Interviewer: The target is the RCK N-terminal domain of TrkA, a Trk system potassium uptake protein from Haemophilus influenzae. The binder is a 125-residue nanobody, numbered sequentially rather than by an antibody scheme.

Target sequence: YKRVMIVGGGNVAFGVAKRLENSCTVKLIERDSNRAQALAEKLPKTLVFNGDASDQNLLFEEHIESVDVFLSLSSDDEANIMSALLAKRLGAKKAMVLIQRIAYINLIQGGTIDIAV

Starting binder: DVQLVESGGGLVQPGGSLRLSCAASGFTFSTYAMGWFRQAPGKEREFIGAIDWSGDKTYYAISERGRFTISRDNSKNTLYLQMNSLRPEDTAVYYCAASRLLYVQLPRLEYVRYWGQGTLVTVSS

Predicted structure:
Amino acid sequence: YKRVMIVGGGNVAFGVAKRLENSCTVKLIERDSNRAQALAEKLPKTLVFNGDASDQNLLFEEHIESVDVFLSLSSDDEANIMSALLAKRLGAKKAMVLIQRIAYINLIQGGTIDIAV
Amino acid sequence: DVQLVESGGGLVQPGGSLRLSCAASGFTFSTYAMGWFRQAPGKEREFIGAIDWSGDKTYYAISERGRFTISRDNSKNTLYLQMNSLRPEDTAVYYCAASRLLYVQLPRLEYVRYWGQGTLVTVSS
């Protein structure tokens, strides 16, 4: 089984969710309610949550400890890093982050989370 | 122990009005989308409408008729359904539903996390 949790509702997050939703259980967390609604309309098999990835109650209710891959794919490098670290701390098996700034790539390489480009 | 307890059902004449309530306990009500479903005898459970966690946005399956209004009071952990201009075909068991998903996804029964036990509404002349 593949259980995937995605943070963010931009083009990268949409593309990943669209590719995976037919073969994986995909849960997507988007903070902006209008973007979340648009994503739910375009992603018929993806479970869309209007919420914040720092909300530990949401993460536990949706079984973060059983997540195989946590993907932080928002446009905010710092938020992506912090969300991925939190997900790993809460029991996600693997966490990957979208990082655009090279300084952050060097900082987190070799740590507990992986980098997605 | 999560509970959703519907009340306010009963017998009402055609053209009448009825207000259903759903009292919630055992979970953080203000973070859940809420909805109403109904099931007439011999029919499948059907979606009526849903309301987002804040109460700001609603989504109705049958709202084109303008007879039903969903509201919530997060300070009382209560969901409401106002039904006006009732007809005999509105006779059904009405169910409260809760989900952490976005409220527009609630029409899919498999996405409901918690169900109430239902309250019977009978519309008869």

Where is the site?

Designer: It spans the target's strand from L47 to N50, a helix bearing A36, Q37, A40 and E41, a helical stretch with L58 and E61, and nearby loops. All structures and binding effects here are computed, not measured. Each variant is compared with the baseline, the best design so far.

Interviewer: Take D56->S in CDR2, where the aspartate has no stable target contact. Is the variant predicted to lose affinity?

Designer: No, predicted affinity is about the same, and the baseline stays. The variant has no reliable pose to interpret.

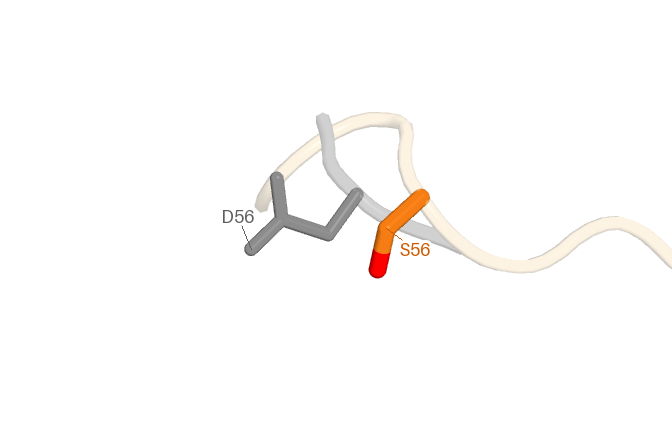
D56->S, with the old side chain gray and the new one orange; target residues, blue in other close-ups, are too distant to appear. The close-ups each come from a single predicted structure, whose polar contacts are dashed; some don't hold up in repeat predictions, and the text doesn't count them.

Interviewer: In CDR3, L102 rests against target A36 and Q37 and makes a backbone-to-backbone hydrogen bond with target V48. Does L102->S improve predicted binding?

Designer: Yes, and it becomes the baseline. Serine keeps the backbone bond and gives up the leucine's packing. A small side chain may let the backbones pair more comfortably.

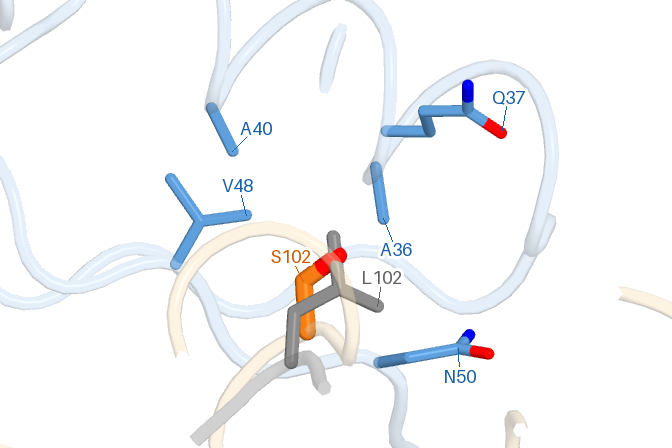
L102->S beside target A36, Q37 and V48.

Interviewer: Its neighbour L101 lies against target L47 and F49. How does L101->W fare?

Designer: Far worse in the prediction, with no dependable pose. The indole is probably too bulky for a hydrophobic patch that accommodates leucine.

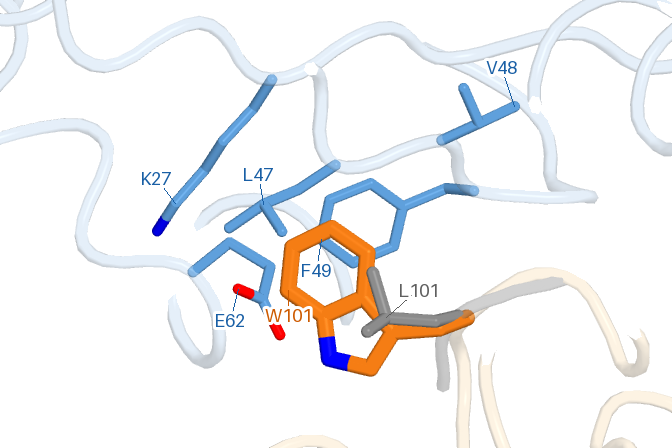
L101->W beside target L47, V48 and F49.

Interviewer: Y32 in CDR1 only grazes target E61. Gain, loss or no change from Y32->T?

Designer: A large predicted loss, and the binder's placement becomes uncertain. That faint contact doesn't explain it; perhaps the ring supports the binder's own loops.

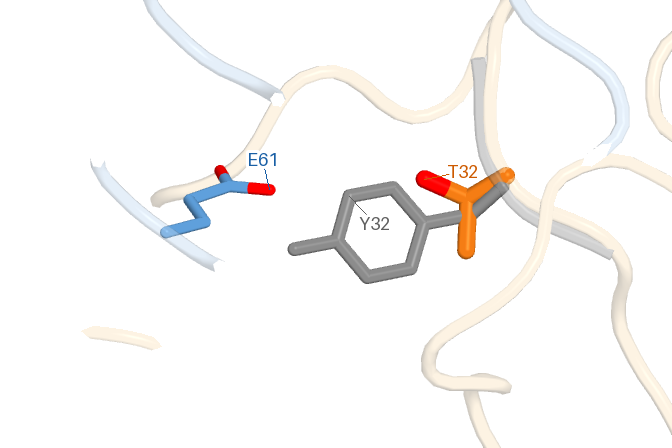
Y32->T, overlaid on the earlier pose, near target E61.

Interviewer: W53 in CDR2 packs against target N50 and hydrogen-bonds to it. Is W53->R an improvement?

Designer: Yes, a large predicted improvement, and it is carried forward. Arginine still lies against target N50 and now bonds to its backbone. Binder R100 gains a backbone-to-backbone bond with that residue too, while binder L101 picks up packing against target V48 and binder Q105 loses it. The slimmer, more flexible arginine may let CDR3 settle along the strand.

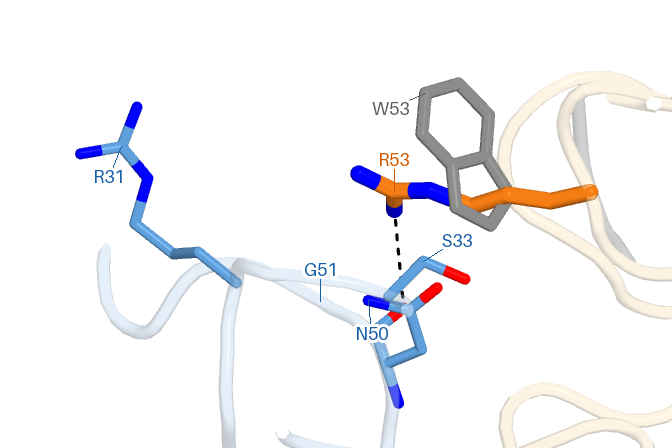
W53->R among target R31, S33, N50 and G51.

Interviewer: Binder Y32 still just brushes target E61. Does Y32->K hurt predicted binding?

Designer: Yes, badly, and no trustworthy pose emerges. Lysine could in principle pair with glutamate, but its charge seems no substitute for the ring.

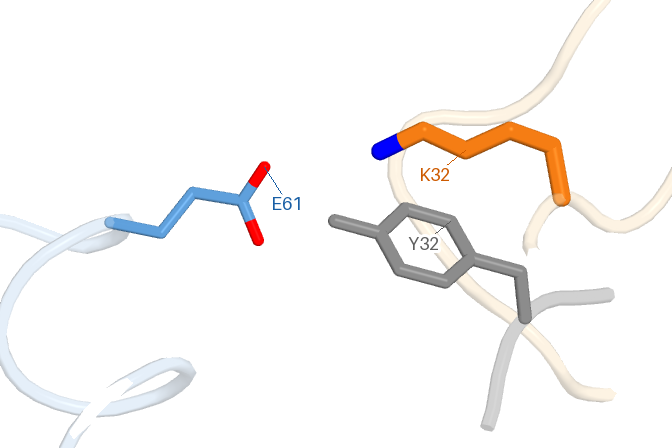
Y32->K near target E61.

Interviewer: Q105 in CDR3 touches target A40 and hydrogen-bonds to the backbone of target T46 and V48. Does the Q105->I variant lose predicted affinity?

Designer: Yes, the computed loss is large, and the pose is unresolved. Isoleucine's side chain cannot form hydrogen bonds, so the edit probably removes an anchor to the target's backbone.

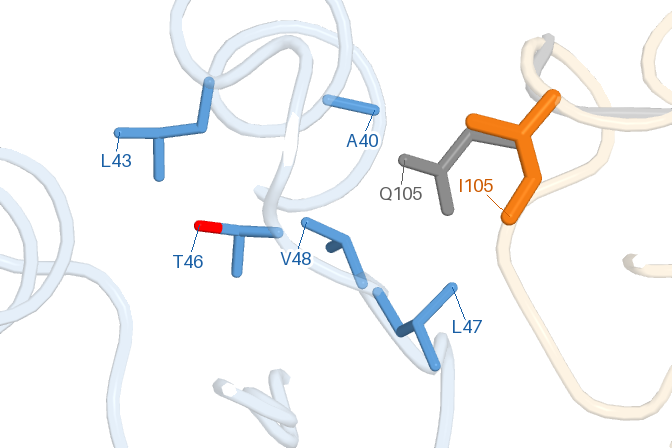
Q105->I, overlaid on the earlier pose, beside target A40, T46 and V48.

Interviewer: Does Y32->W, at the binder's marginal contact with target E61, improve modelled binding?

Designer: No, it's predicted to be roughly neutral, so tyrosine stays. Tryptophan touches target E61 just as lightly, and binder R113 gains a salt bridge to target E62. Another aromatic ring apparently does the same job.

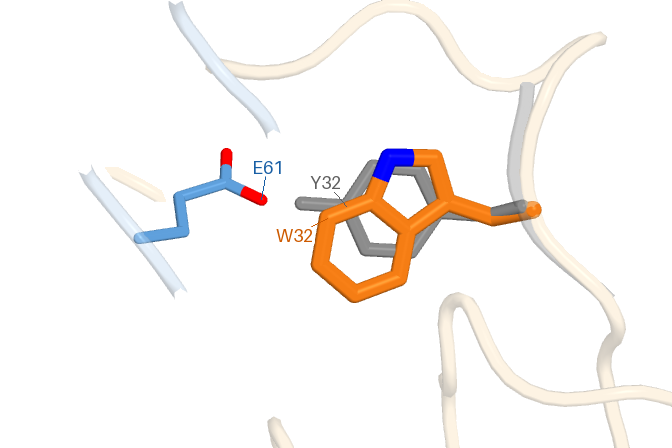
Y32->W near target E61.

Interviewer: Binder S102 holds target V48 backbone to backbone. How does the reversal, S102->L, fare against the current baseline?

Designer: It is predicted to fare far worse. Leucine keeps that bond and packs against target A36, Q37 and V48, and binder Q105 and R113 gain packing too. However, binder R100 loses its backbone bond to target N50, and binder L101 loses contact with target V48. The extra bulk probably shifts the loop out of its best alignment with the strand.

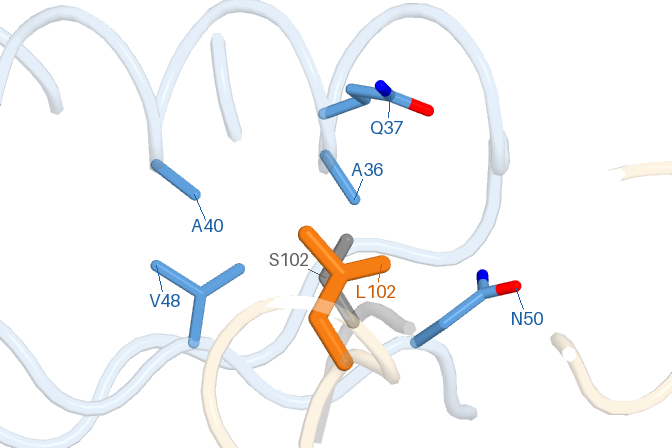
S102->L beside target A36, Q37, V48 and N50.

Interviewer: Binder Y32 skims target E61, and V104 in CDR3 rests on target Q37. Gain, loss or no change from Y32->F + V104->I?

Designer: A predicted gain, and both edits join the baseline. Phenylalanine remains at the fringe of target E61, while isoleucine reaches across target Q37, A40 and E41. Broader packing on the helix is a plausible reason, though neither edit is tested alone.

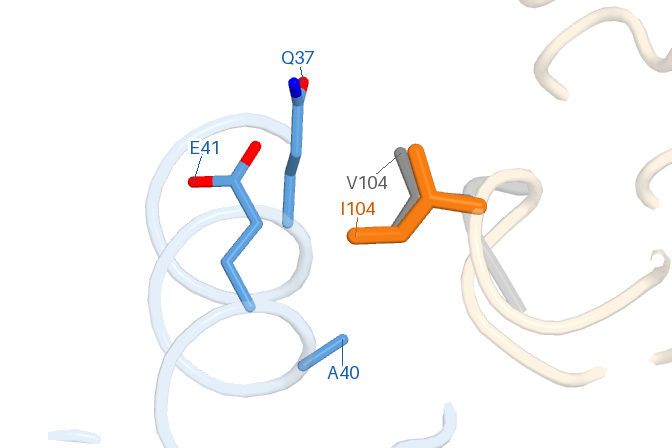
V104->I beside target Q37, A40 and E41.

Interviewer: R100 in CDR3 lies against target F49 and L58, forms salt bridges with target D55 and E61, and pairs with the backbone of target N50. Is R100->S an improvement?

Designer: No, it's a large predicted step backward, without a credible pose. Serine has neither the reach to cover the hydrophobic residues nor the charge to complement the acids, which likely explains the loss.

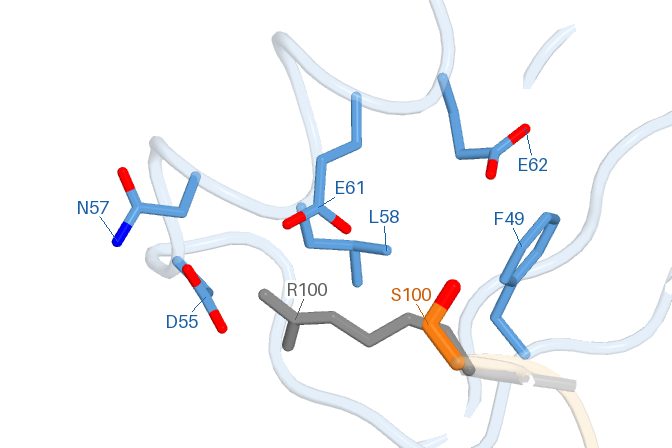
R100->S, overlaid on the earlier pose, among target F49, D55, L58 and E61.

Interviewer: Binder I104 covers target Q37, A40 and E41, while binder Q105 touches target A40 and bonds to the backbone of target T46 and V48. Does I104->V + Q105->L hurt predicted binding?

Designer: Yes, severely, and the binder cannot be placed reliably. The edits aren't separated, but earlier baselines tolerate valine, so losing the glutamine's amide is the likelier cause.

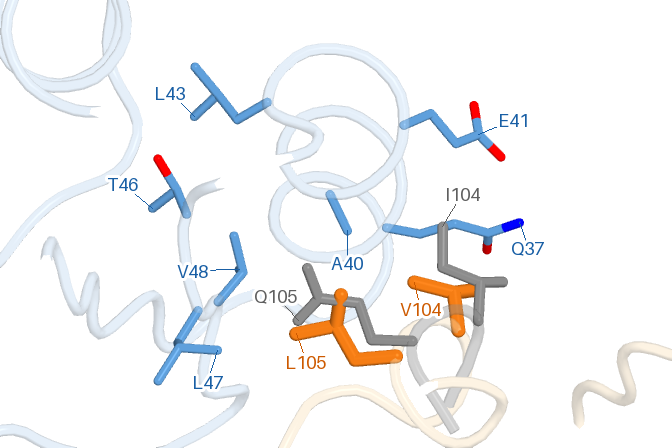
I104->V + Q105->L beside target Q37, A40, E41, T46 and V48.

Interviewer: Binder F32 makes only glancing contact with target E61. Is the F32->K variant expected to lose affinity?

Designer: Yes, predicted affinity falls sharply, and the pose is uncertain. That again suggests a structural role for the ring.

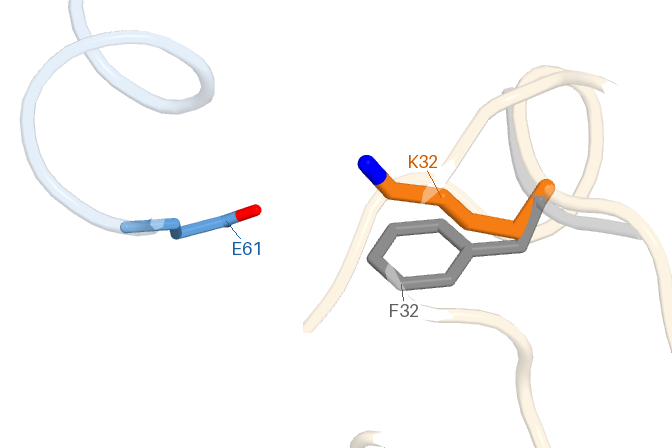
F32->K, overlaid on the earlier pose, near target E61.

Interviewer: Binder S102 now nestles against target A36, alongside its backbone bond to target V48. Does S102->N improve predicted binding?

Designer: No, it makes predicted binding worse. Asparagine keeps the bond but leans on target Q37 and A40 instead. Since it is also polar, serine's advantage seems to be its size.

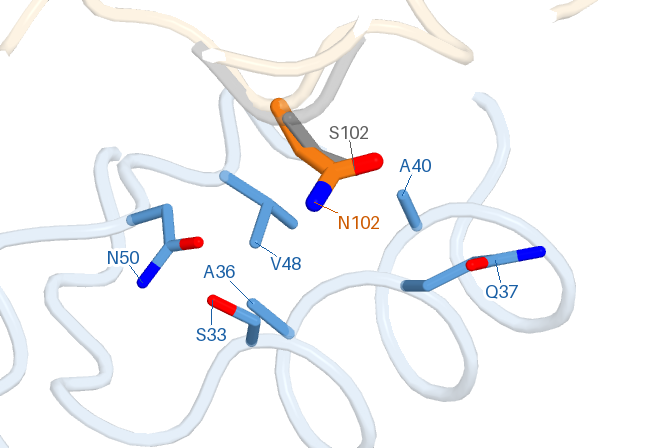
S102->N beside target A36, Q37, A40 and V48.

Interviewer: Binder R100 engages target F49, N50, D55, L58 and E61, and binder S102 meets target A36 and V48. How does R100->E + S102->I fare?

Designer: Far worse, by prediction, with no convincing pose. Glutamate may repel the target's acids, and branched isoleucine may crowd the strand, but their shares can't be separated.

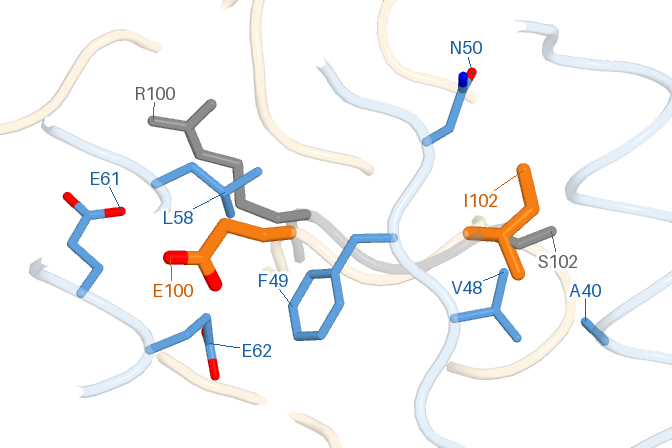
R100->E + S102->I among target V48, F49, N50, L58 and E61.

Interviewer: L106 in CDR3 has no consistent contact with the target. Gain, loss or no change from L106->M?

Designer: A predicted gain, making this the baseline. Methionine has no consistent contact either. Binder R113 gains packing against target E61, and binder L101 loses it against target V48. These contacts don't clearly explain the gain.

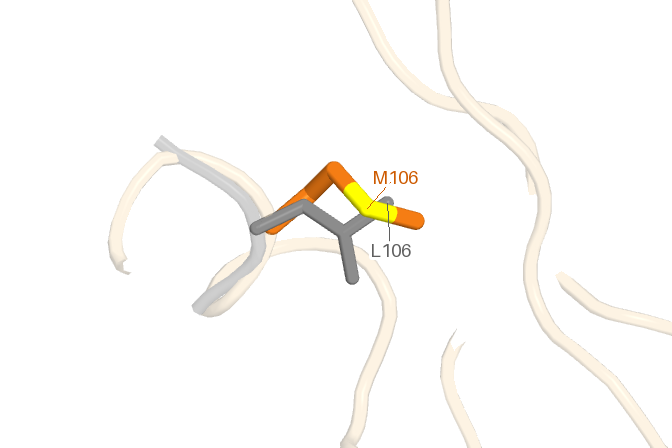
L106->M, with no target residue near enough to draw.

Interviewer: Y111 in CDR3 sits against target L47. Is Y111->R an improvement?

Designer: No, it's predicted to be on par, so tyrosine stays. Arginine also packs against target L47, as binder R108 now does, and binder L101 regains contact with target V48. Arginine's long hydrocarbon stem may stand in for the ring.

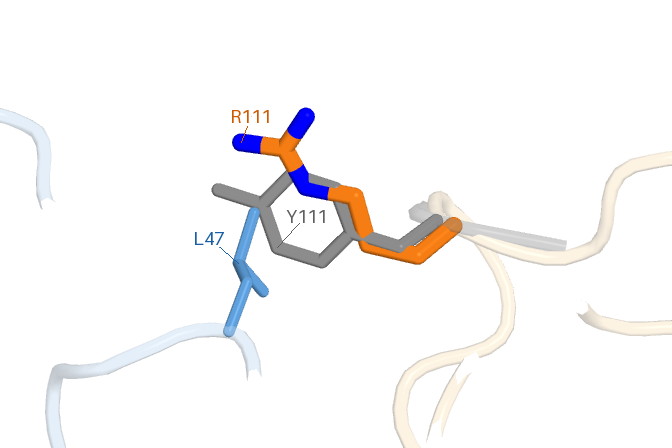
Y111->R beside target L47.

Interviewer: Which design is best overall?

Designer: The one carrying Y32->F + W53->R + L102->S + V104->I + L106->M. It is predicted to bind far better than the starting nanobody, with a confidently modelled interface.

Its sequence: DVQLVESGGGLVQPGGSLRLSCAASGFTFSTFAMGWFRQAPGKEREFIGAIDRSGDKTYYAISERGRFTISRDNSKNTLYLQMNSLRPEDTAVYYCAASRLSYIQMPRLEYVRYWGQGTLVTVSS

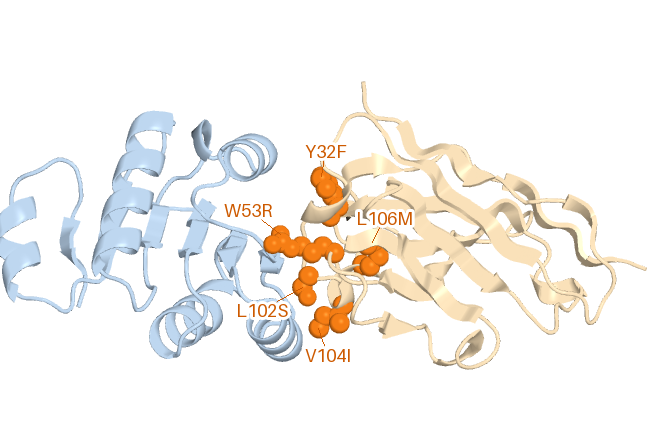
The final complex, with the target pale blue, the binder pale orange and side chains that differ from the start as orange spheres.

Interviewer: So what does this target want from a binder?

Designer: The predictions favor a CDR3 that runs along the target's strand, with binder positions 100 and 102 pairing with the backbone of target N50 and V48. On the binder, they favor arginine at 100 to span a hydrophobic and acidic patch, leucine at 101 against target L47 and F49, a small serine at 102, and glutamine at 105 to bond with the target's backbone. Arginine at 53 adds a hold on that backbone from CDR2.

Around this core, the predictions favor an aromatic ring at binder position 32. Isoleucine at 104 does well together with phenylalanine at 32, methionine at 106 helps for unclear reasons, and 111 accepts tyrosine or arginine. They argue against extra bulk at 101 or 102, a short or acidic residue at 100, a hydrophobic replacement at 105, and threonine or lysine at 32.